User: The target is a putative Fe-Mo cluster-binding NifX family protein from Spirochaetaceae.

Target sequence: MNIAFCSTGCDLNSSVDERFGRTTNFLIYKTETGETTCIENRARTAKGGAGALAVQQLVDNNVSVIIAPEVGPQAMDALKKFNITAYNQQGASTVKEALDLWKEEKLSLIEEPGNKGLHKA

Starting minibinder: SDEAVEFARATFEEMIDYRLDIIKEQKARATSEKKLARLEEQAKEAEKLAKKIEKVNSEEELWEMFIAFMKYHAEKRKQ

Predicted structure:
Amino acid sequence: MNIAFCSTGCDLNSSVDERFGRTTNFLIYKTETGETTCIENRARTAKGGAGALAVQQLVDNNVSVIIAPEVGPQAMDALKKFNITAYNQQGASTVKEALDLWKEEKLSLIEEPGNKGLHKA
Amino acid sequence: SDEAVEFARATFEEMIDYRLDIIKEQKARATSEKKLARLEEQAKEAEKLAKKIEKVNSEEELWEMFIAFMKYHAEKRKQ
Repeated sequence: MNIAFCSTGCDLNSSVDERFGRTTNFLIYKTETGETTCIENRARTAKGGAGALAVQQLVDNNVSVIIAPEVGPQAMDALKKFNITAYNQQGASTVKEALDLWKEEKLSLIEEPGNKGLHKA
Repeated sequence: SDEAVEFARATFEEMIDYRLDIIKEQKARATSEKKLARLEEQAKEAEKLAKKIEKVNSEEELWEMFIAFMKYHAEKRKQ
């Protein structure tokens, strides 16, 4: 499966980004191979609707899991419609740390657009 | 509000531009006439949609249209 992270750089030691829709990169980890792909996020400079454009990029890259900060209502609606499961990156500092926490089942699901991210894209 | 609708339209225009760029990259790598023809049809549909959304003044309708747009292209990837 393909797991996406919000990242400031293009390797597992990169810091997580604090924004979903305007993250610098999506770093995509393939669980079957351990390979990573770095996608420069075109939504970072979008005039509006960055969350929706970000989700389009995740769909295009066959992402099934996104590990992110909080997400806005429209982005969350799109994630659900495309069966992309969202986890909160919580206190992780690096992508590697967030990945390890996910593998250990220590990350919380982001279940609803309104609970923690109602006001975010 | 009119400003919210304009932001939604601009967002959708950027999503269409992104899709057209992806199709351009796919066409550059395509090795069969059949694949090229399908990619050209997808690009034409995206360009038609870009013109159609110029006349849409509902944020909700724009959102529904862009979800449908993403579903269309997700299904084409499976073919």

Advisor: All structures and outcomes here are computational predictions, with no experimental check behind them.

User: The first candidate makes M15N, R19I and I22V in the binder's first helix. Is predicted binding an improvement or a regression over the start?

Advisor: A large regression. In the starting design, binder Met15 rests against target Ala52, Leu53 and Gln56, while binder Arg19 forms a salt bridge with target Asp60, which Ile22 only grazes. The candidate cannot be placed reliably on the target. Losing both nonpolar packing and a charge pair could explain that, but no single replacement can be blamed. The start remains the working design.

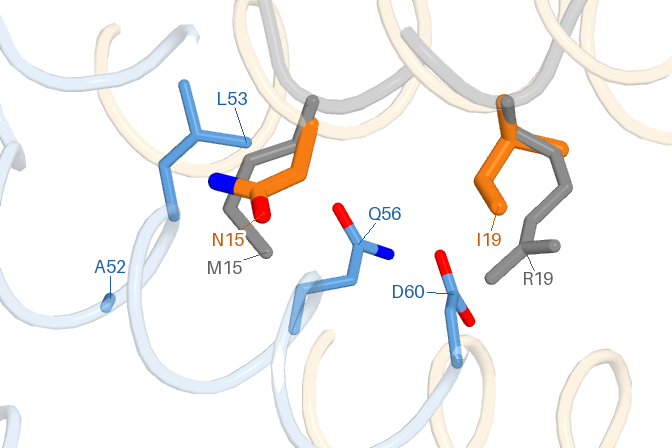
M15N and R19I near target Ala52, Leu53, Gln56 and Asp60, with old side chains gray, new ones orange and target residues blue. Only one of the repeated predictions is pictured each time, with dashes for its possible hydrogen bonds; the text follows the consensus of the predictions, so the two can differ.

User: Does E14K, also in the first helix, give better predicted affinity?

Advisor: No, poorer affinity. Binder Glu14 hydrogen-bonds to the backbone of target Lys47, in a loop. Lysine bonds to the backbone of neighboring Gly48 instead and lies against it. The binder also gains packing elsewhere, so the contacts do not readily explain the decline.

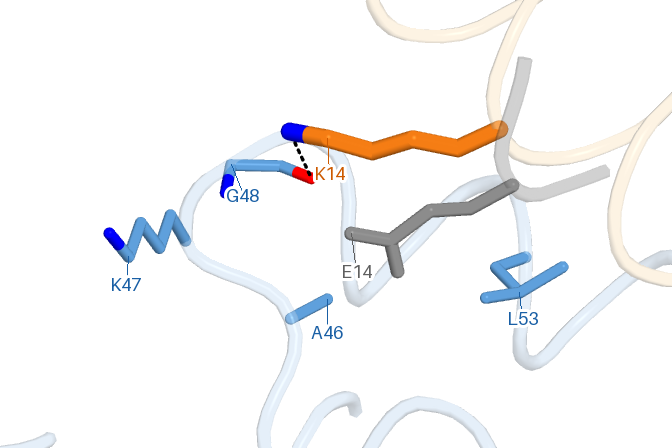
E14K beside target Ala46, Lys47, Gly48 and Leu53.

User: In the model, does R19E tighten or loosen the complex?

Advisor: It loosens it greatly, leaving no dependable bound arrangement. Binder Arg19 offers a positive charge to target Asp60, and glutamate probably turns that attraction into repulsion.

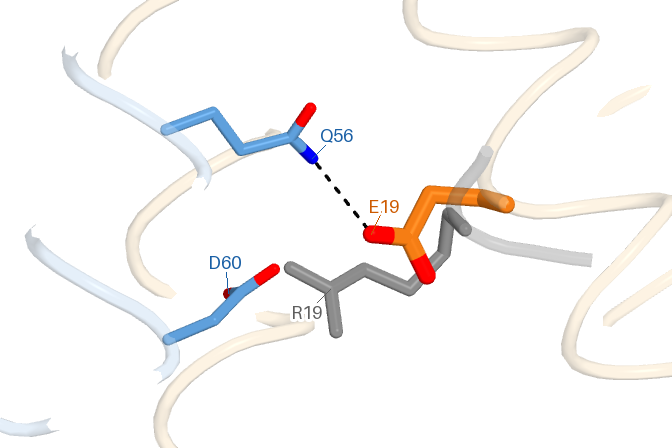
R19E with target Gln56 and Asp60.

User: Is Y18K in the first helix, with M70S and R77M in the third, a predicted improvement or regression?

Advisor: A large regression. Binder Tyr18 spreads across target Arg42, Leu53, Gln56 and Gln57 and hydrogen-bonds to Asp60. Binder Met70 meets target Gln56 and Phe82, and binder Arg77 lies against Asp60. With all three replaced, the model finds no convincing fit. The lost ring and nonpolar bulk plausibly matter, though their effects cannot be separated.

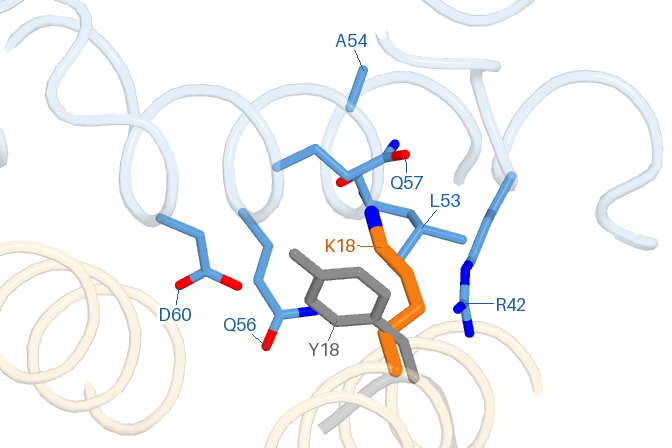
Y18K, with the candidate overlaid on the earlier pose, among target Arg42, Leu53, Ala54, Gln56, Gln57 and Asp60.

User: Is D21E expected to give better affinity than the working design has?

Advisor: No, about equal affinity. Binder Asp21, in the first helix, forms a salt bridge with target Arg42. The longer glutamate keeps the charge but hardly contacts the arginine, suggesting that this exact pairing is dispensable. Asp21 stays.

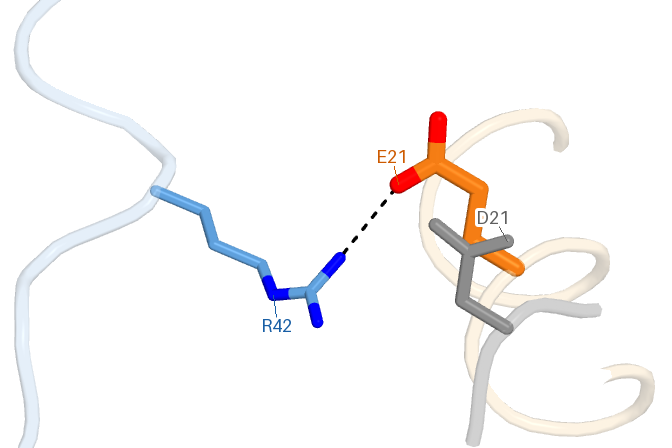
D21E beside target Arg42.

User: Does F66M, in the third helix, tighten or loosen the modelled complex?

Advisor: It tightens it, and F66M enters the working design. Binder Phe66 sits against target Ala52, whereas methionine makes no lasting contact. Meanwhile, binder Phe7, Glu14 and Trp63 gain packing against target Gly49, Leu53 and Ala52, respectively. Exchanging a rigid ring for a flexible chain may let the surrounding surfaces settle together.

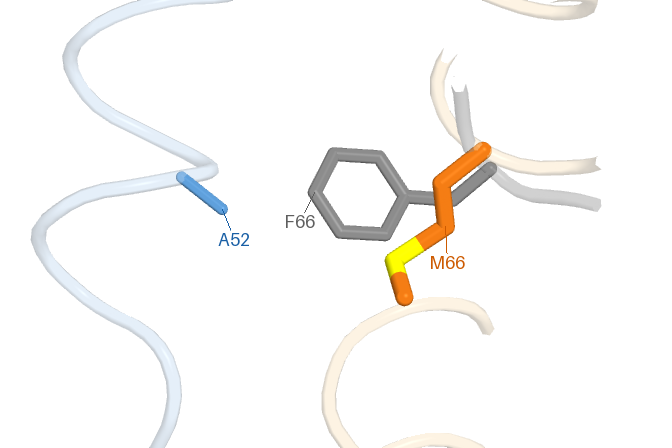
F66M beside target Ala52.

User: For predicted binding, is F7R in the first helix an improvement or a regression?

Advisor: An improvement, so the working design now carries F7R and F66M. Binder Phe7 covers target Gly48 and Gly49, while arginine keeps only Gly48. The backbone of binder Met15 gains a hydrogen bond to target Gln56, and binder Tyr18 gains packing against Leu53, but other contacts disappear. The arginine forms no salt bridge with the target, and the cause of the gain is unclear.

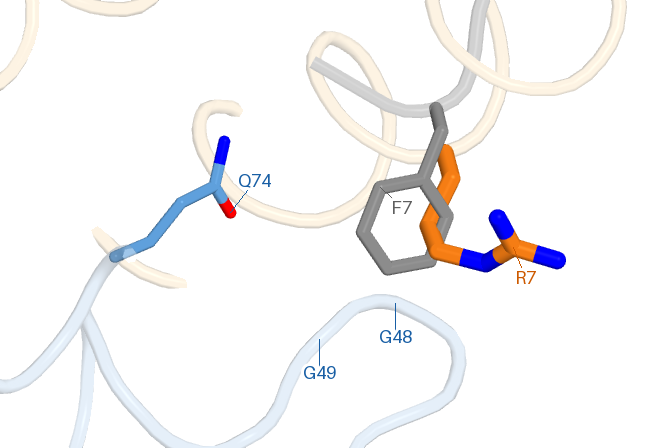
F7R with target Gly48, Gly49 and Gln74.

User: Does K71E, in the third helix, improve computed affinity?

Advisor: No, it is far poorer. Both lysine and glutamate lean on target Phe82. Farther away, binder Arg7 loses target Gly48, and binder Met15 loses its Ala52 packing and Gln56 hydrogen bond. The charge reversal may shift how this particular design sits.

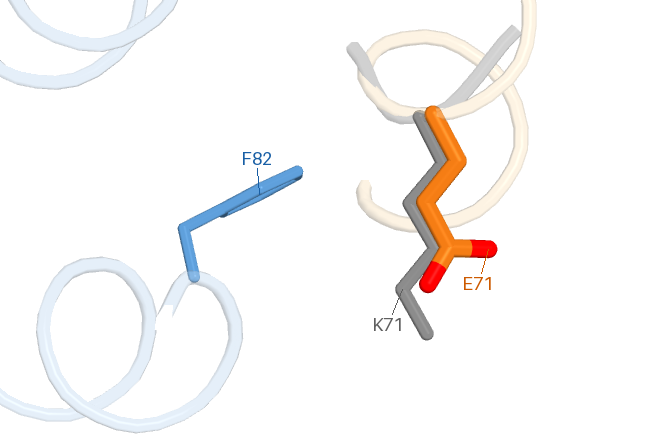
K71E beside target Phe82.

User: Does the neutral replacement K71Q tighten or loosen the predicted complex?

Advisor: It loosens it greatly. Glutamine also keeps contact with target Phe82, while binder Met15 again loses its backbone bond to target Gln56. A negative charge is therefore not required for the decline, whose size these modest contact changes leave unexplained.

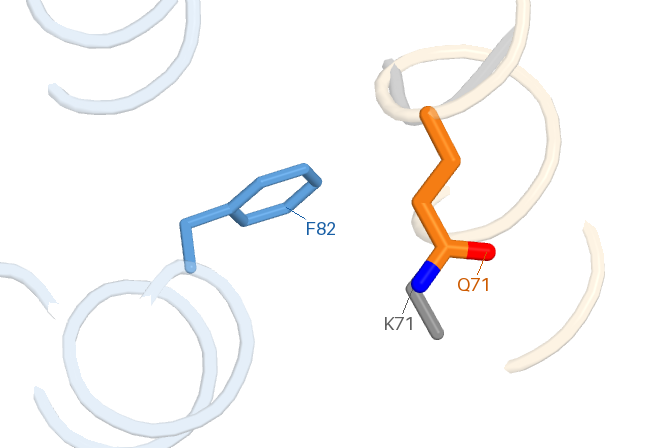
K71Q beside target Phe82.

User: Is R19K an improvement or a regression in modelled binding?

Advisor: A large regression. The salt bridge from binder Arg19 to target Asp60 vanishes, and lysine finds no stable partner on the target. Positive charge alone seems insufficient: arginine's longer reach and forked hydrogen-bonding tip probably matter.

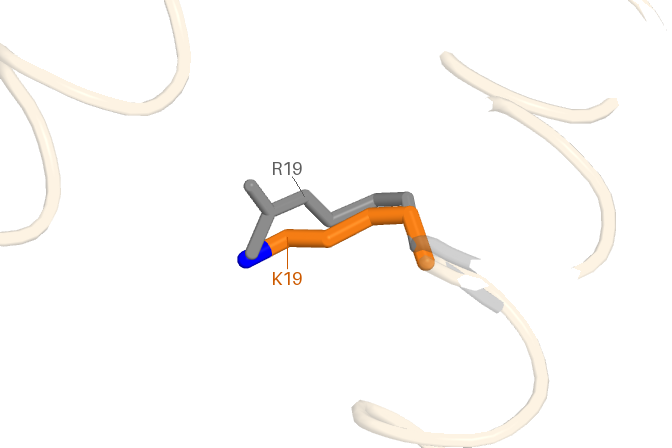
R19K, with the old binder overlaid on the new pose and no target residue near enough to draw.

User: Does A10K, in the first helix, give better predicted affinity?

Advisor: No, much poorer affinity. Binder Ala10 just brushes target Gly48, and lysine holds no persistent contact. Binder Glu25 gains a salt bridge to target Arg42, but binder Arg7 loses Gly48, and Met15 loses its Ala52 packing and Gln56 bond. A long, charged side chain may disturb the fit beside the target's glycine-rich loop.

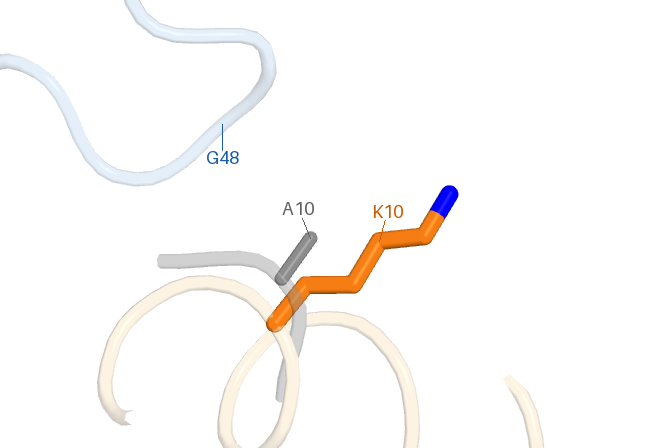
A10K beside target Gly48.

User: In the model, do Y18L, M66F and A74L together tighten or loosen the complex?

Advisor: They loosen it greatly. Binder Leu18 retains only target Arg42 from tyrosine's broad footprint and cannot supply its hydrogen bond to Asp60. In the binder's third helix, the restored Phe66 skims target Ala52 and Gln56, while Leu74 reaches Phe82, where alanine only grazed Val59. That added packing apparently cannot offset the other changes, though none is isolated here.

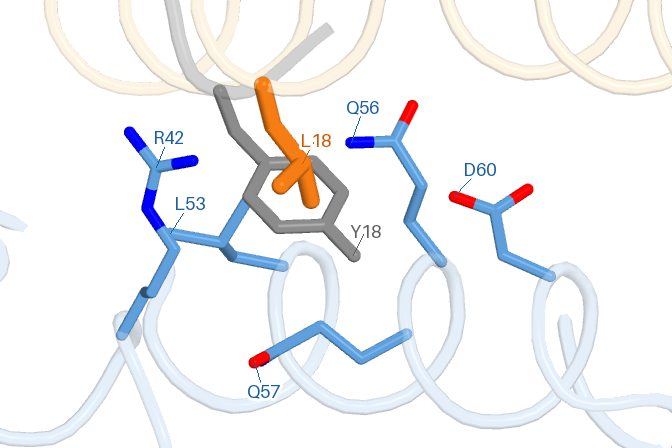
Y18L among target Arg42, Leu53, Gln56, Gln57 and Asp60.

User: Is K71A predicted to be an improvement or a regression?

Advisor: A large regression. Even alanine touches target Phe82, but binder Arg7, Thr11 and Glu14 lose contacts with the target loop at Gly48, Gly49 and Ala46. In this working design, lysine seems to support the overall seating in a way that its local contact does not reveal.

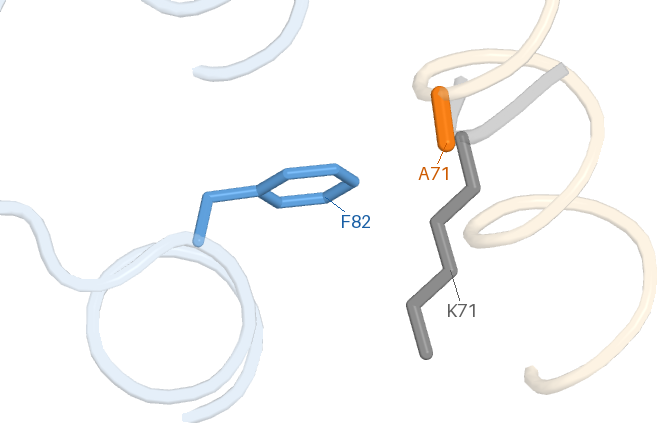
K71A beside target Phe82.

User: Does D21R raise the expected affinity?

Advisor: No, it lowers it sharply. The salt bridge from binder Asp21 to target Arg42 gives way to positive charges close together. Since glutamate is tolerated with little contact, repulsion is a likelier cause than the missing bridge alone.

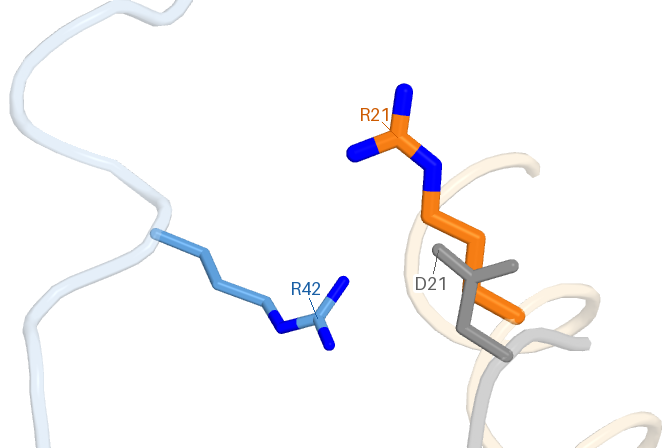
D21R beside target Arg42.

User: Does M15Q tighten or loosen the computed complex?

Advisor: It loosens it. Like methionine, binder Gln15 lies against target Leu53 and Gln56, but it trades packing against Ala52 for a hydrogen bond to that residue's backbone, and the bond to Gln56 disappears. The new bond may not repay the cost of taking a polar amide out of water.

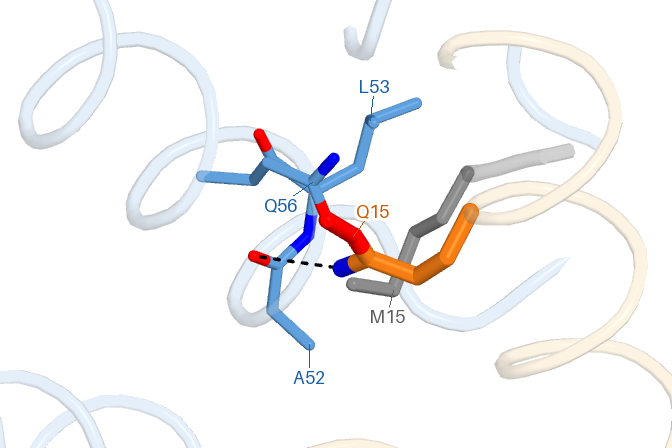
M15Q with target Ala52, Leu53 and Gln56.

User: Is the candidate with A10G, T11I and Y18F an improvement or a regression in predicted binding?

Advisor: A regression. Binder Gly10 gives up alanine's faint touch on target Gly48, and Ile11 rests against target Gly49 without threonine's hydrogen bond. Binder Phe18 keeps target Arg42, Leu53 and Gln57 but loses Gln56 and the bond to Asp60. The salt bridge from binder Asp21 also goes. The missing hydroxyls may contribute, as may glycine's tendency to destabilize helices.

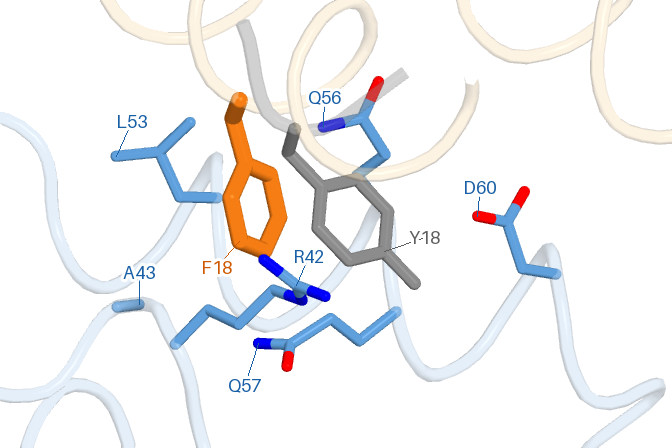
Y18F among target Arg42, Ala43, Leu53, Gln56, Gln57 and Asp60.

User: Does M70L give better modelled affinity than the working design has?

Advisor: No, far poorer affinity. Leucine meets target Gln56 and Phe82 as methionine does, yet binder Trp63 loses its packing against target Ala52 and its hydrogen bond to Asp77, and binder Arg7 loses Gly48. Leucine's particular shape may push the third helix into a less suitable position.

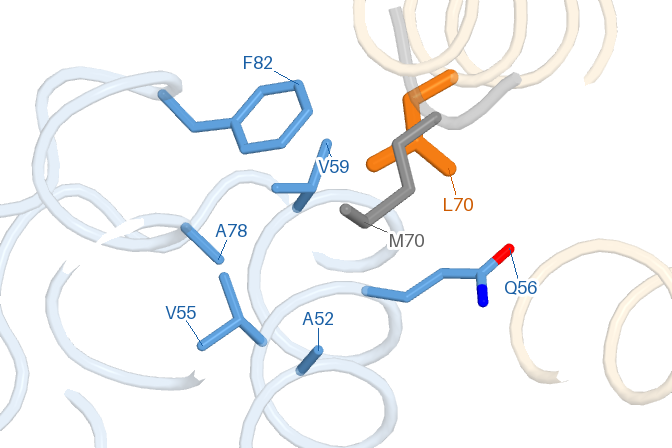
M70L among target Ala52, Val55, Gln56, Val59, Ala78 and Phe82.

User: Do R7A, M70I and K71E together tighten or loosen the predicted complex?

Advisor: They tighten it, and all three join the working design. Binder Ile70 keeps target Gln56 and Phe82 and adds the nonpolar Val59. Binder Glu71 stays against Phe82 and forms a salt bridge with target Lys81. Binder Ala7 touches target Lys47 rather than Gly48, while binder Thr11 moves its hydrogen bond from Gly49 to Gly48 and gains packing against Gly49 and Leu53.

K71E alone lacks that bridge and is strongly disfavored, so context appears to matter. Isoleucine might position the neighboring glutamate to reach Lys81, but the credit belongs to the combination.

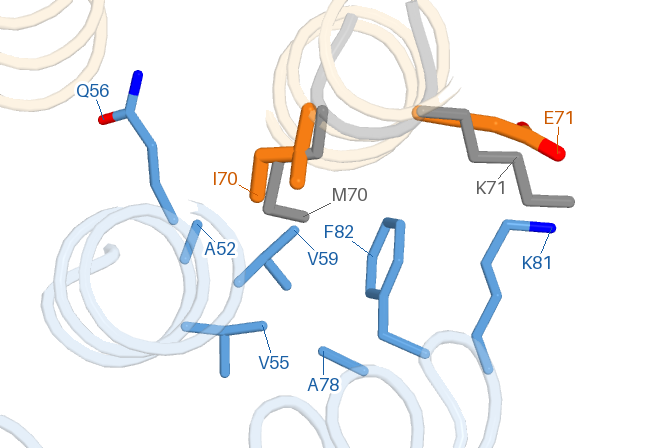
M70I and K71E among target Ala52, Val55, Gln56, Val59, Ala78, Lys81 and Phe82.

User: Is E33K, in the second helix, a predicted improvement or regression?

Advisor: Neither; it performs on par. Binder position 33 has no sustained contact with the target as glutamate or lysine, which probably explains why its charge matters little. Glu33 stays.

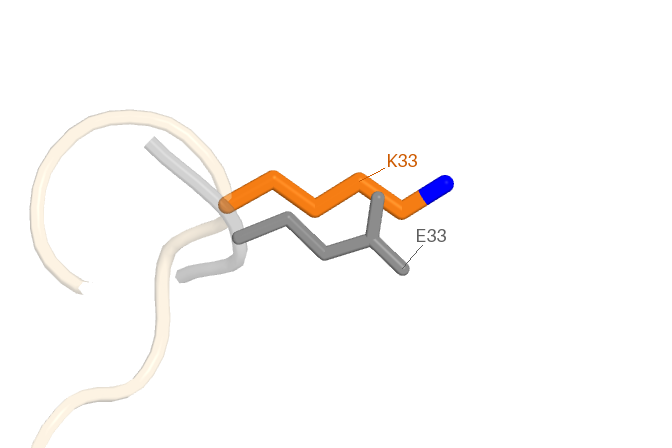
E33K, with no target residue near enough to draw.

User: Which design is best overall?

Advisor: The working design with F7A, F66M, M70I and K71E relative to the start, which it far surpasses in predicted binding. Its interface is modelled with confidence.

Final sequence: SDEAVEAARATFEEMIDYRLDIIKEQKARATSEKKLARLEEQAKEAEKLAKKIEKVNSEEELWEMMIAFIEYHAEKRKQ

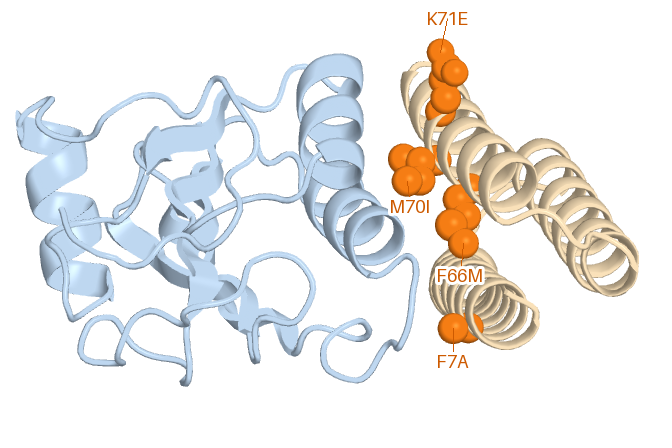
The whole final complex, with the target pale blue, the binder pale orange and side chains that differ from the start as orange spheres.

User: What does this target want from a binder?

Advisor: On the binder's first helix, the predictions favor nonpolar Met15 against target Ala52, Leu53 and Gln56, arginine specifically at 19 for target Asp60, and an acidic residue at 21 near target Arg42. Binder Glu14 also pairs with Arg42 in the final design. The broad ring of binder Tyr18 and the hydroxyl of Thr11, which bonds to the target's loop backbone, look worth keeping, although both are only replaced alongside other residues.

On the third helix, they favor flexible methionine over phenylalanine at 66, with Trp63 against target Ala52 and Gln74, Ile67 against Lys81 and Phe82, and Arg77 bonding to Val59, Asp60 and Asn62. Binder Ile70 reaching target Val59 and Glu71 pairing with target Lys81 are favored as a set with the small Ala7.

The predictions argue against lysine at binder positions 10 and 14, a polar amide at 15, lysine or glutamate at 19, arginine at 21, leucine at 70, and replacing Lys71 alone with glutamate, glutamine or alanine. Against this target, they favor matching a side chain's shape and reach as well as its charge.